The target was the acetolactate synthase small subunit from Belliella.

Target sequence: MNRYTILIYTENFIGILNRITIIFTRRGINIDALTASESRLDGIHKITIECTVTEDQIIQLVKQIEKITDVIKAYYFKDTEVVYQEIALYKLPIDSLDASLEKVIRQYNAHIIAAEKEFVVVEFTGHKEDTQALLETLKPYSLLEFSRSGRVAIAKPRFSVSEYLNHQTL

Starting minibinder sequence: GLREIVNKTLRQIEQAKTEEDLEKVLKDFLRDFDEFLGTEEAKKISAYDLENVRAMIIVLIAEHQ

The predicted pose of the binder on its target:
Amino acid sequence: MNRYTILIYTENFIGILNRITIIFTRRGINIDALTASESRLDGIHKITIECTVTEDQIIQLVKQIEKITDVIKAYYFKDTEVVYQEIALYKLPIDSLDASLEKVIRQYNAHIIAAEKEFVVVEFTGHKEDTQALLETLKPYSLLEFSRSGRVAIAKPRFSVSEYLNHQTL
Amino acid sequence: GLREIVNKTLRQIEQAKTEEDLEKVLKDFLRDFDEFLGTEEAKKISAYDLENVRAMIIVLIAEHQ
Repeated sequence: MNRYTILIYTENFIGILNRITIIFTRRGINIDALTASESRLDGIHKITIECTVTEDQIIQLVKQIEKITDVIKAYYFKDTEVVYQEIALYKLPIDSLDASLEKVIRQYNAHIIAAEKEFVVVEFTGHKEDTQALLETLKPYSLLEFSRSGRVAIAKPRFSVSEYLNHQTL
Repeated sequence: GLREIVNKTLRQIEQAKTEEDLEKVLKDFLRDFDEFLGTEEAKKISAYDLENVRAMIIVLIAEHQ
């Protein structure tokens, strides 16, 4: 079992999420996080999925995803093969903002991004293990609300069309 | 042939300065690729390899810095 990031590039975003998630449901695989956004090109969308599966499962899963109409390409990567982050937001009572809490914020390199009459919101961007560690550290400060994004990821390996042509003798 | 189309497209990707440049590069590539599919050379290449090259170029343009 390994944690994988799947990067899926699609045209025609309408209905594609349903078709992708059905594949996971039918295989009994949990989606740990899913993020969808436009890519740099109009009409091309990037879907990032985090899951924990065996190598055999991820190979079959990606092949099945690539068979979906309007899916252009799907790749899978181990954590060592991607640069990735998530964003977490922590809502705390304004009365909890003391020297101790300010020290925690600095230690994590987190930031106060909103300050209201009764609460503050702290932002931290990092890996899931670190956003979770900060969550546990902040609970004694009367944490009011927590929100975590899905993973945003960029593949470390470059796609080499030239190498593909050479290997396939094209 | 296919190499020539790919090499031309790769050079155009490197020279692109705007998102509009990249959209034009994609449009030009897809036109050239569709024309190539009608050639005798394309008949000698598997459908899988042809589609994979197309997909790889689209992804490369979408991820271009």

All structures and outcomes described here were predicted by a model, not measured in experiments.

In the p.Leu26Glu/p.Glu63Phe mutant, the predicted interaction with the target was weakened relative to the starting design, which remained the reference. Binder Leu26 (helix 2) had grazed target Leu41, while Glu63 (helix 4) had hydrogen-bonded to target Tyr9 and formed a salt bridge with Lys46. Phenylalanine could supply neither polar bond, but the mutant could not be placed reliably, and neither mutation was tested alone.

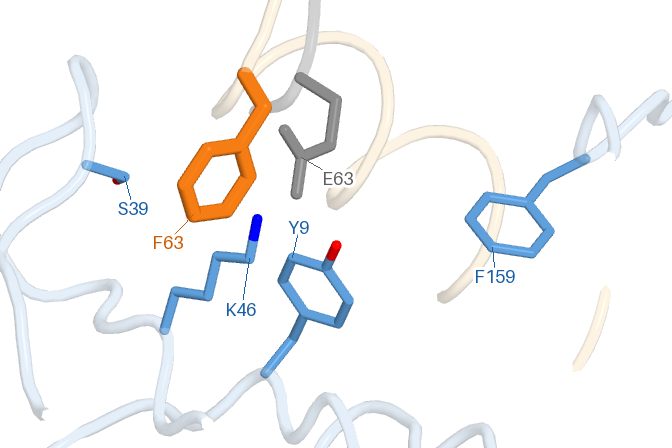
Binder p.Glu63Phe with target Tyr9, Ser39, Lys46 and Phe159, showing the old side chain in gray, the new in orange and target residues in blue. Here and below, any dashes link polar atoms that lie close in one sampled model; the text counts only contacts that most of the models share.

The pair p.Asp49Ser/p.Ile57Asp, both in helix 4, was unfavorable for predicted binding. Binder Asp49 had hydrogen-bonded to target Tyr164, and Ile57 had rested against target Val161. A charge beside that nonpolar valine may have been costly, although the mutant's position on the target was uncertain.

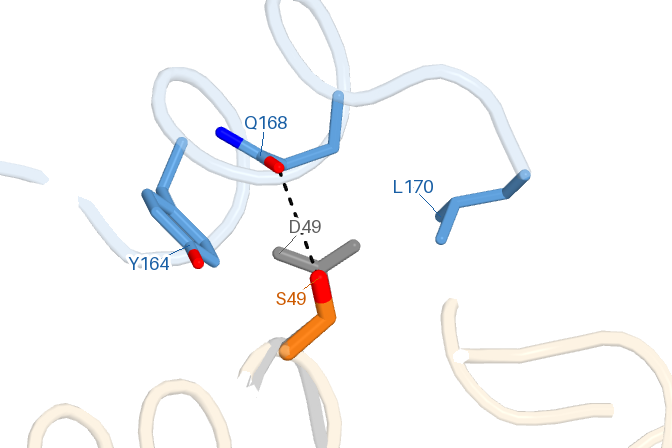
Binder p.Asp49Ser with target Tyr164, Gln168 and Leu170.

In the p.Glu51Arg/p.Leu60Glu mutant, modelled recognition of the target was better, and it became the reference. These helix 4 positions had made little contact. Arg51 now donated hydrogen bonds to the target backbone at Glu66 and Val71, and Glu60 formed a salt bridge with target Arg158. Both gave polar target groups a complementary partner, so either could have contributed.

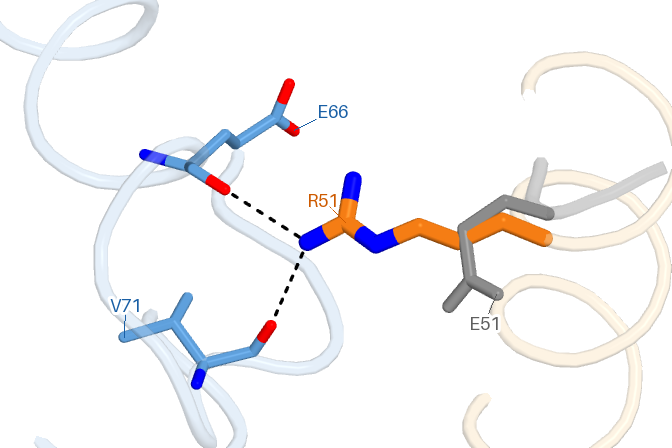
Binder p.Glu51Arg with target Glu66 and Val71.

With p.Glu23His/p.Asn52Phe, the computed interaction was weakened. In the reference, binder Glu23 (helix 2) hydrogen-bonded to the backbone of target Asp42, and Asn52 (helix 4) to target Lys73 and Tyr164. A bulky phenyl ring could not reproduce the amide's bonds, but no dependable structure was obtained to support this explanation.

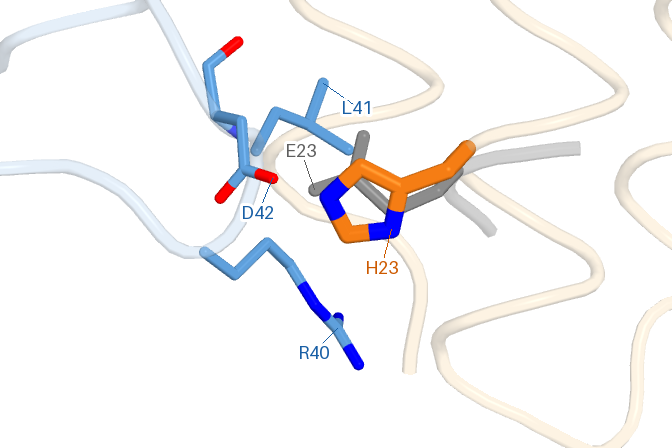
Binder p.Glu23His with target Arg40, Leu41 and Asp42.

The combination p.Arg3Met/p.Asn52Ser was strongly unfavorable for predicted binding. Binder Arg3 (helix 1) had lain against target Leu165 and hydrogen-bonded to Asn166 and the Leu170 backbone. Methionine lacked arginine's donor groups, and serine had less reach than asparagine. Either loss may have mattered, but the mutant's binding geometry was unresolved.

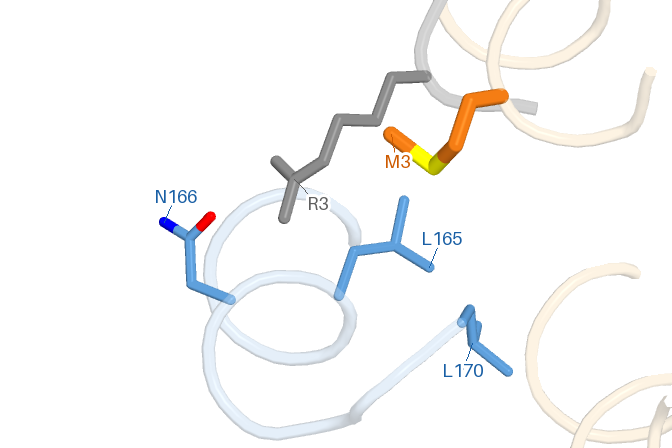
Binder p.Arg3Met with target Leu165, Asn166 and Leu170.

In the p.Glu19Lys/p.Asn52Ala mutant, predicted recognition was essentially intact, and the reference was kept. Charge reversal at binder position 19 (helix 2) exchanged a salt bridge with target Arg40 for one with Asp42. Binder Ala52 still touched target Tyr164 but lost the asparagine's hydrogen bonds. Either those bonds were dispensable or the lysine offset their loss.

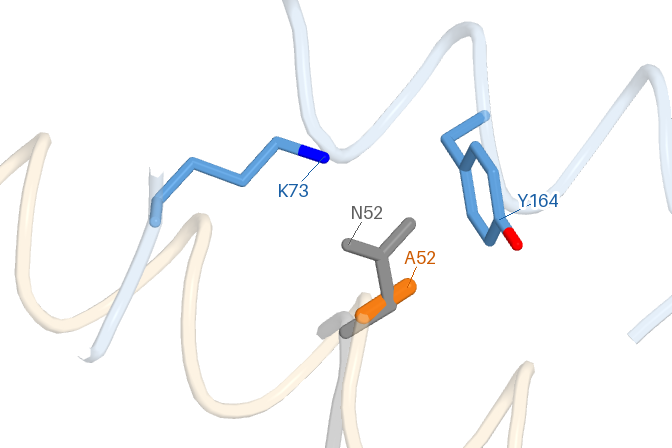
Binder p.Asn52Ala with target Lys73 and Tyr164.

In the p.Glu19Lys/p.Ala55Gly mutant, the modelled interaction was strengthened, and both mutations were carried forward. Binder Lys19 again paired with target Asp42, while Gly55 (helix 4) gave up most of alanine's contact with target Ile72 and Lys73. Nearby, binder Arg51 gained a hydrogen bond to the backbone of target Ile68, and binder Met56 reached target Lys73. Removing the methyl group may have let the helix settle, although the glycine was never tested alone.

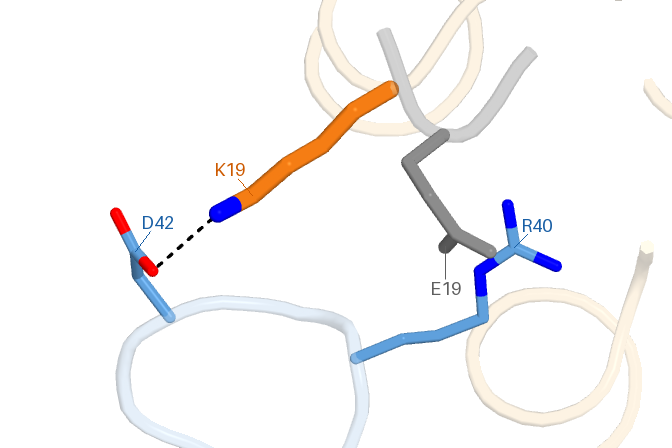
Binder p.Glu19Lys with target Arg40 and Asp42.

The mutation p.Glu23Gln was roughly neutral for predicted binding and was not retained. In the current reference, binder Glu23 lay near the similarly charged target Asp42. Glutamine removed that charge, contacted target Leu41 and Asp42, and hydrogen-bonded to the latter's backbone. The lack of a gain suggested that the repulsion had cost little.

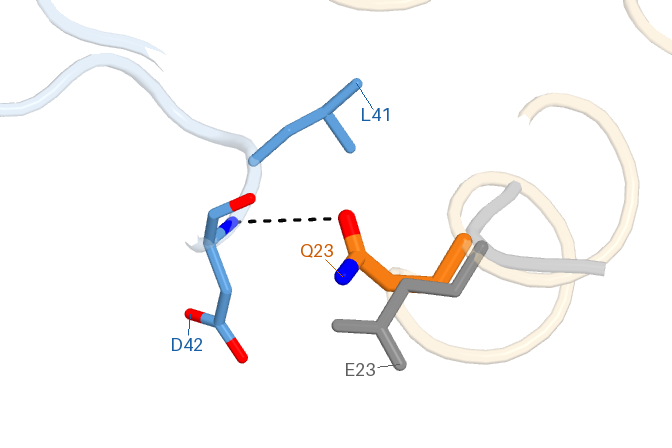
Binder p.Glu23Gln with target Leu41 and Asp42.

In the p.Asn52Leu mutant, computed recognition was much poorer. Leucine stayed against target Lys73 and Tyr164 but could not hydrogen-bond to them. More distant contacts also disappeared, including the salt bridge from binder Glu60 to target Arg158. Because alanine had been tolerated alongside p.Glu19Lys, lost hydrogen bonds may not have been the whole cause; the larger nonpolar side chain may also have shifted the binder.

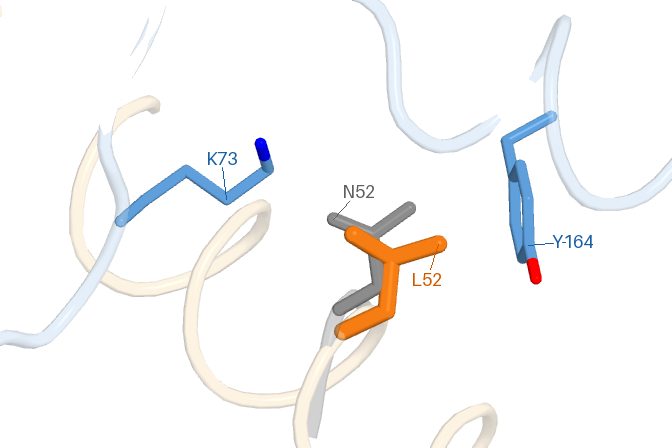
Binder p.Asn52Leu with target Lys73 and Tyr164.

With p.Ile57Thr, the predicted interaction was strengthened, and this mutant became the reference. Threonine made only marginal contact with target Val161, against which isoleucine had rested. However, binder Glu60 now contacted that valine and hydrogen-bonded to its backbone, and binder Val53 reached target Leu165. The smaller, uncharged side chain plausibly allowed its neighbors a closer approach.

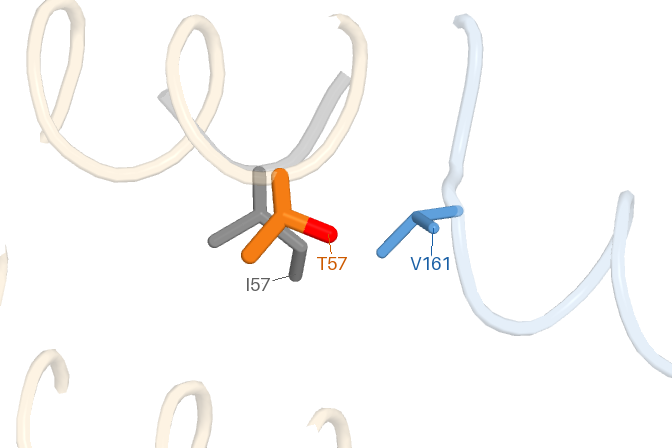
Binder p.Ile57Thr with target Val161.

The pair p.Arg3Asn/p.Ile61Ala was unfavorable for modelled binding. Binder Asn3 kept a hydrogen bond to the backbone of target Leu170 but lost arginine's contacts with Leu165 and Asn166. Binder position 61 (helix 4) only brushed target Leu41 before and after, so the shorter side chain at position 3 seemed the likelier cause, though it was not isolated.

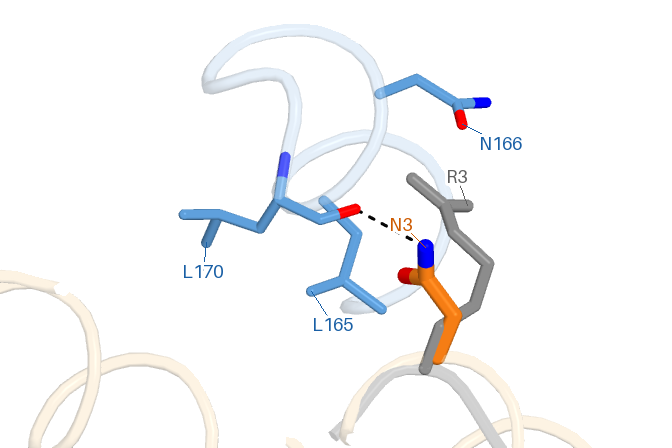
Binder p.Arg3Asn with target Leu165, Asn166 and Leu170.

When p.Glu23Gln was made in the Thr57 reference, predicted recognition was about the same, and the mutation was not kept. Glutamine again replaced the like-charge pairing with a hydrogen bond to the backbone of target Asp42. In both backgrounds, therefore, better-looking local chemistry brought no clear benefit.

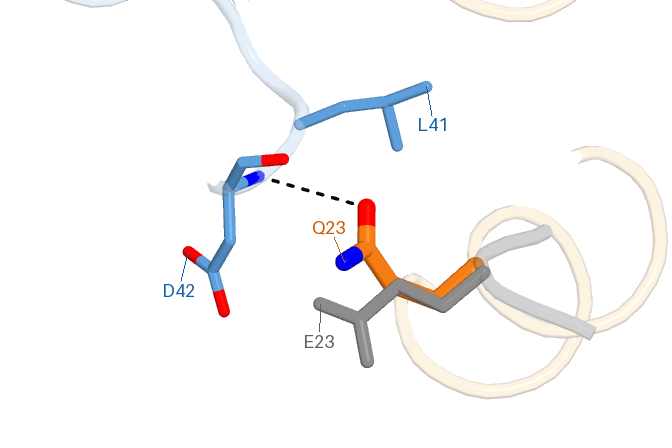
Binder p.Glu23Gln with target Leu41 and Asp42.

In the p.Asn52Ser/p.Thr57Tyr mutant, the computed interaction was greatly weakened. Binder Ser52 hydrogen-bonded to target Lys73 as well as Tyr164, and binder Tyr57 met target Val161 and bonded to its backbone, so the local contacts did not explain the result. In helix 1, however, Leu2 and Arg3 lost their packing against target Leu165, and Arg3 its bond to target Asn166. The large tyrosine may have displaced that helix, but the serine could not be excluded as a cause.

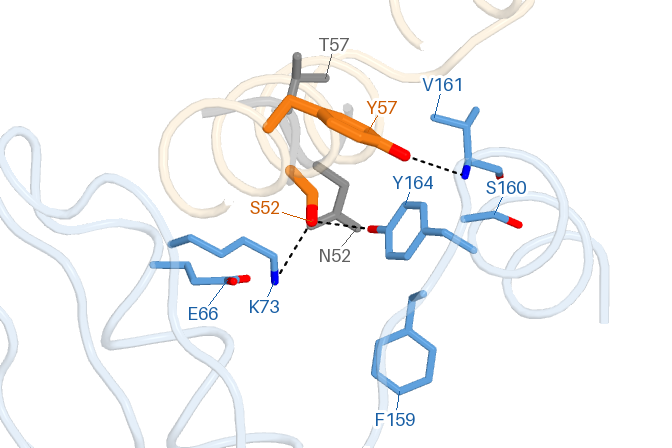
Binder p.Asn52Ser and p.Thr57Tyr with target residues including Lys73, Val161 and Tyr164.

The combination p.Arg3Leu/p.His64Tyr was unfavorable for predicted binding. Binder Leu3 retained nonpolar contact with target Leu165 but none of arginine's hydrogen bonds. Position 64, in the binder's terminal loop, bonded to target Arg40 through its own backbone with either side chain. This pointed, without proof, to the loss of the guanidinium group.

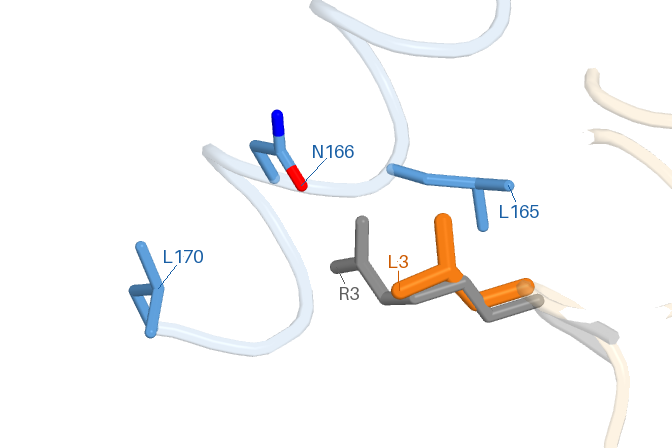
Binder p.Arg3Leu with target Leu165, Asn166 and Leu170.

In the p.Val59Glu mutant, modelled recognition was much poorer. Binder Val59 (helix 4) had nestled among target Tyr9, Lys73 and Tyr75. Glutamate still touched both tyrosines and hydrogen-bonded to Tyr75, but neighboring binder Glu60 lost its salt bridge to target Arg158. The new bond probably did not repay the cost of stripping water from a carboxylate at this aromatic site.

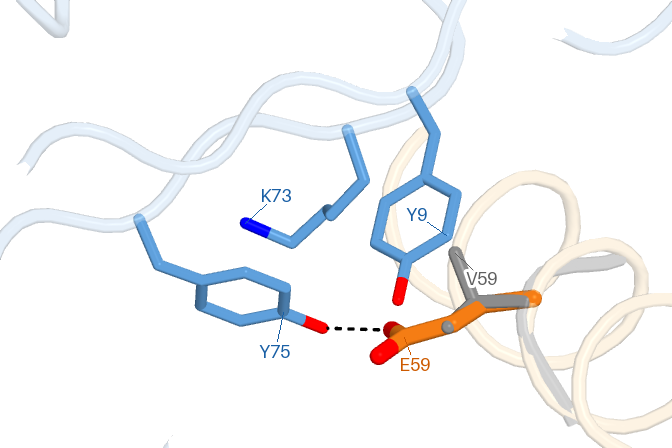
Binder p.Val59Glu with target Tyr9, Lys73 and Tyr75.

With p.Leu10Pro/p.Glu60Asp, the predicted interaction was weakened. Binder Pro10 lost leucine's contact with target Val161 and, lacking a backbone amide hydrogen, may have distorted helix 1. The shorter Asp60 kept the salt bridge to target Arg158 but no longer reached Val161. Both mutations thus withdrew contacts from the same valine, and their effects could not be separated.

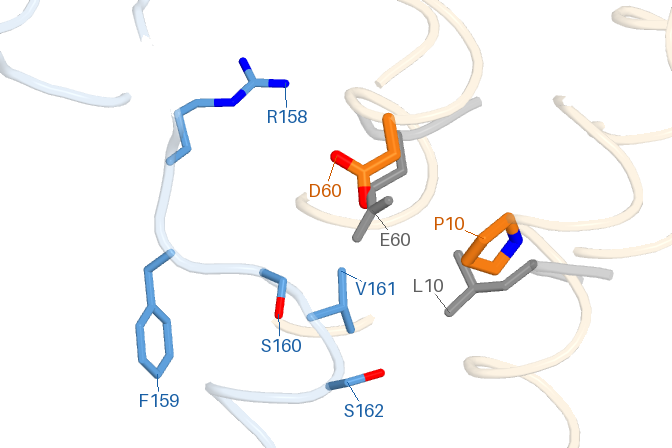
Binder p.Leu10Pro and p.Glu60Asp with target Arg158 through Ser162.

The pair p.Arg3Phe/p.Glu23Arg was unfavorable for computed binding. Binder Phe3 lay against target Leu165, Asn166 and Leu170 without arginine's hydrogen bonds, while binder Arg23 turned the like-charge pairing with target Asp42 into a salt bridge. Aromatic packing and the added ion pair apparently did not make up for the lost polar contacts.

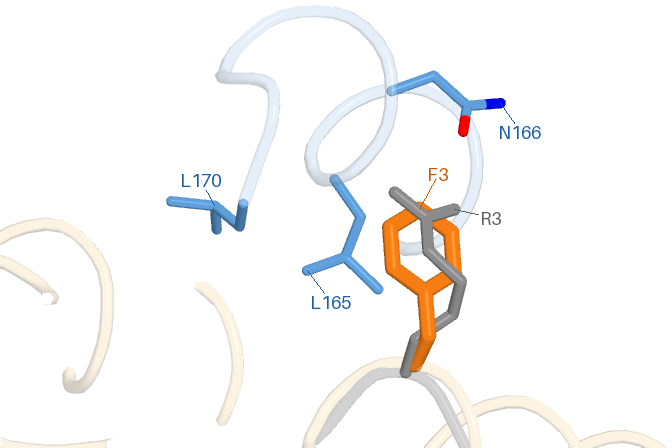
Binder p.Arg3Phe with target Leu165, Asn166 and Leu170.

The best design overall carried p.Glu19Lys, p.Glu51Arg, p.Ala55Gly, p.Ile57Thr and p.Leu60Glu, and its predicted binding was far better than that of the starting design.

Final sequence: GLREIVNKTLRQIEQAKTKEDLEKVLKDFLRDFDEFLGTEEAKKISAYDLRNVRGMTIVEIAEHQ

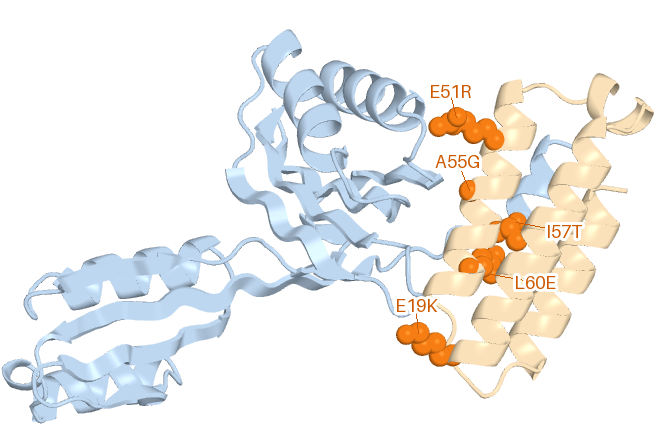
The final complex, with the target in pale blue, the binder in pale orange and side chains that differ from the start as orange spheres.

Overall, the predictions favored an interface carried by binder helix 4 and supported by helix 1. Its nonpolar center placed binder Val59 against target Tyr9 and Tyr75, and binder Val6, Leu10, Val53 and Met56 on the patch formed by target Val161, Tyr164 and Leu165. Around it, long polar side chains that reached the target backbone were preferred: arginine at binder positions 3 and 51, and glutamate at 60, which also paired with target Arg158. The best design also kept binder Asp49 and Asn52 bonded to target Tyr164, and matched binder Lys19 and Glu63 with target Asp42 and Lys46, respectively. Small, uncharged residues were favored at binder position 57 and, less certainly, 55.

The clearest changes to avoid in the binder were a negative charge at 59 and leucine at 52. Paired mutations also argued against replacing Arg3, placing aspartate or tyrosine at 57, serine at 52 or proline at 10, and shortening Glu60, while extra contacts at position 23 offered no predicted advantage.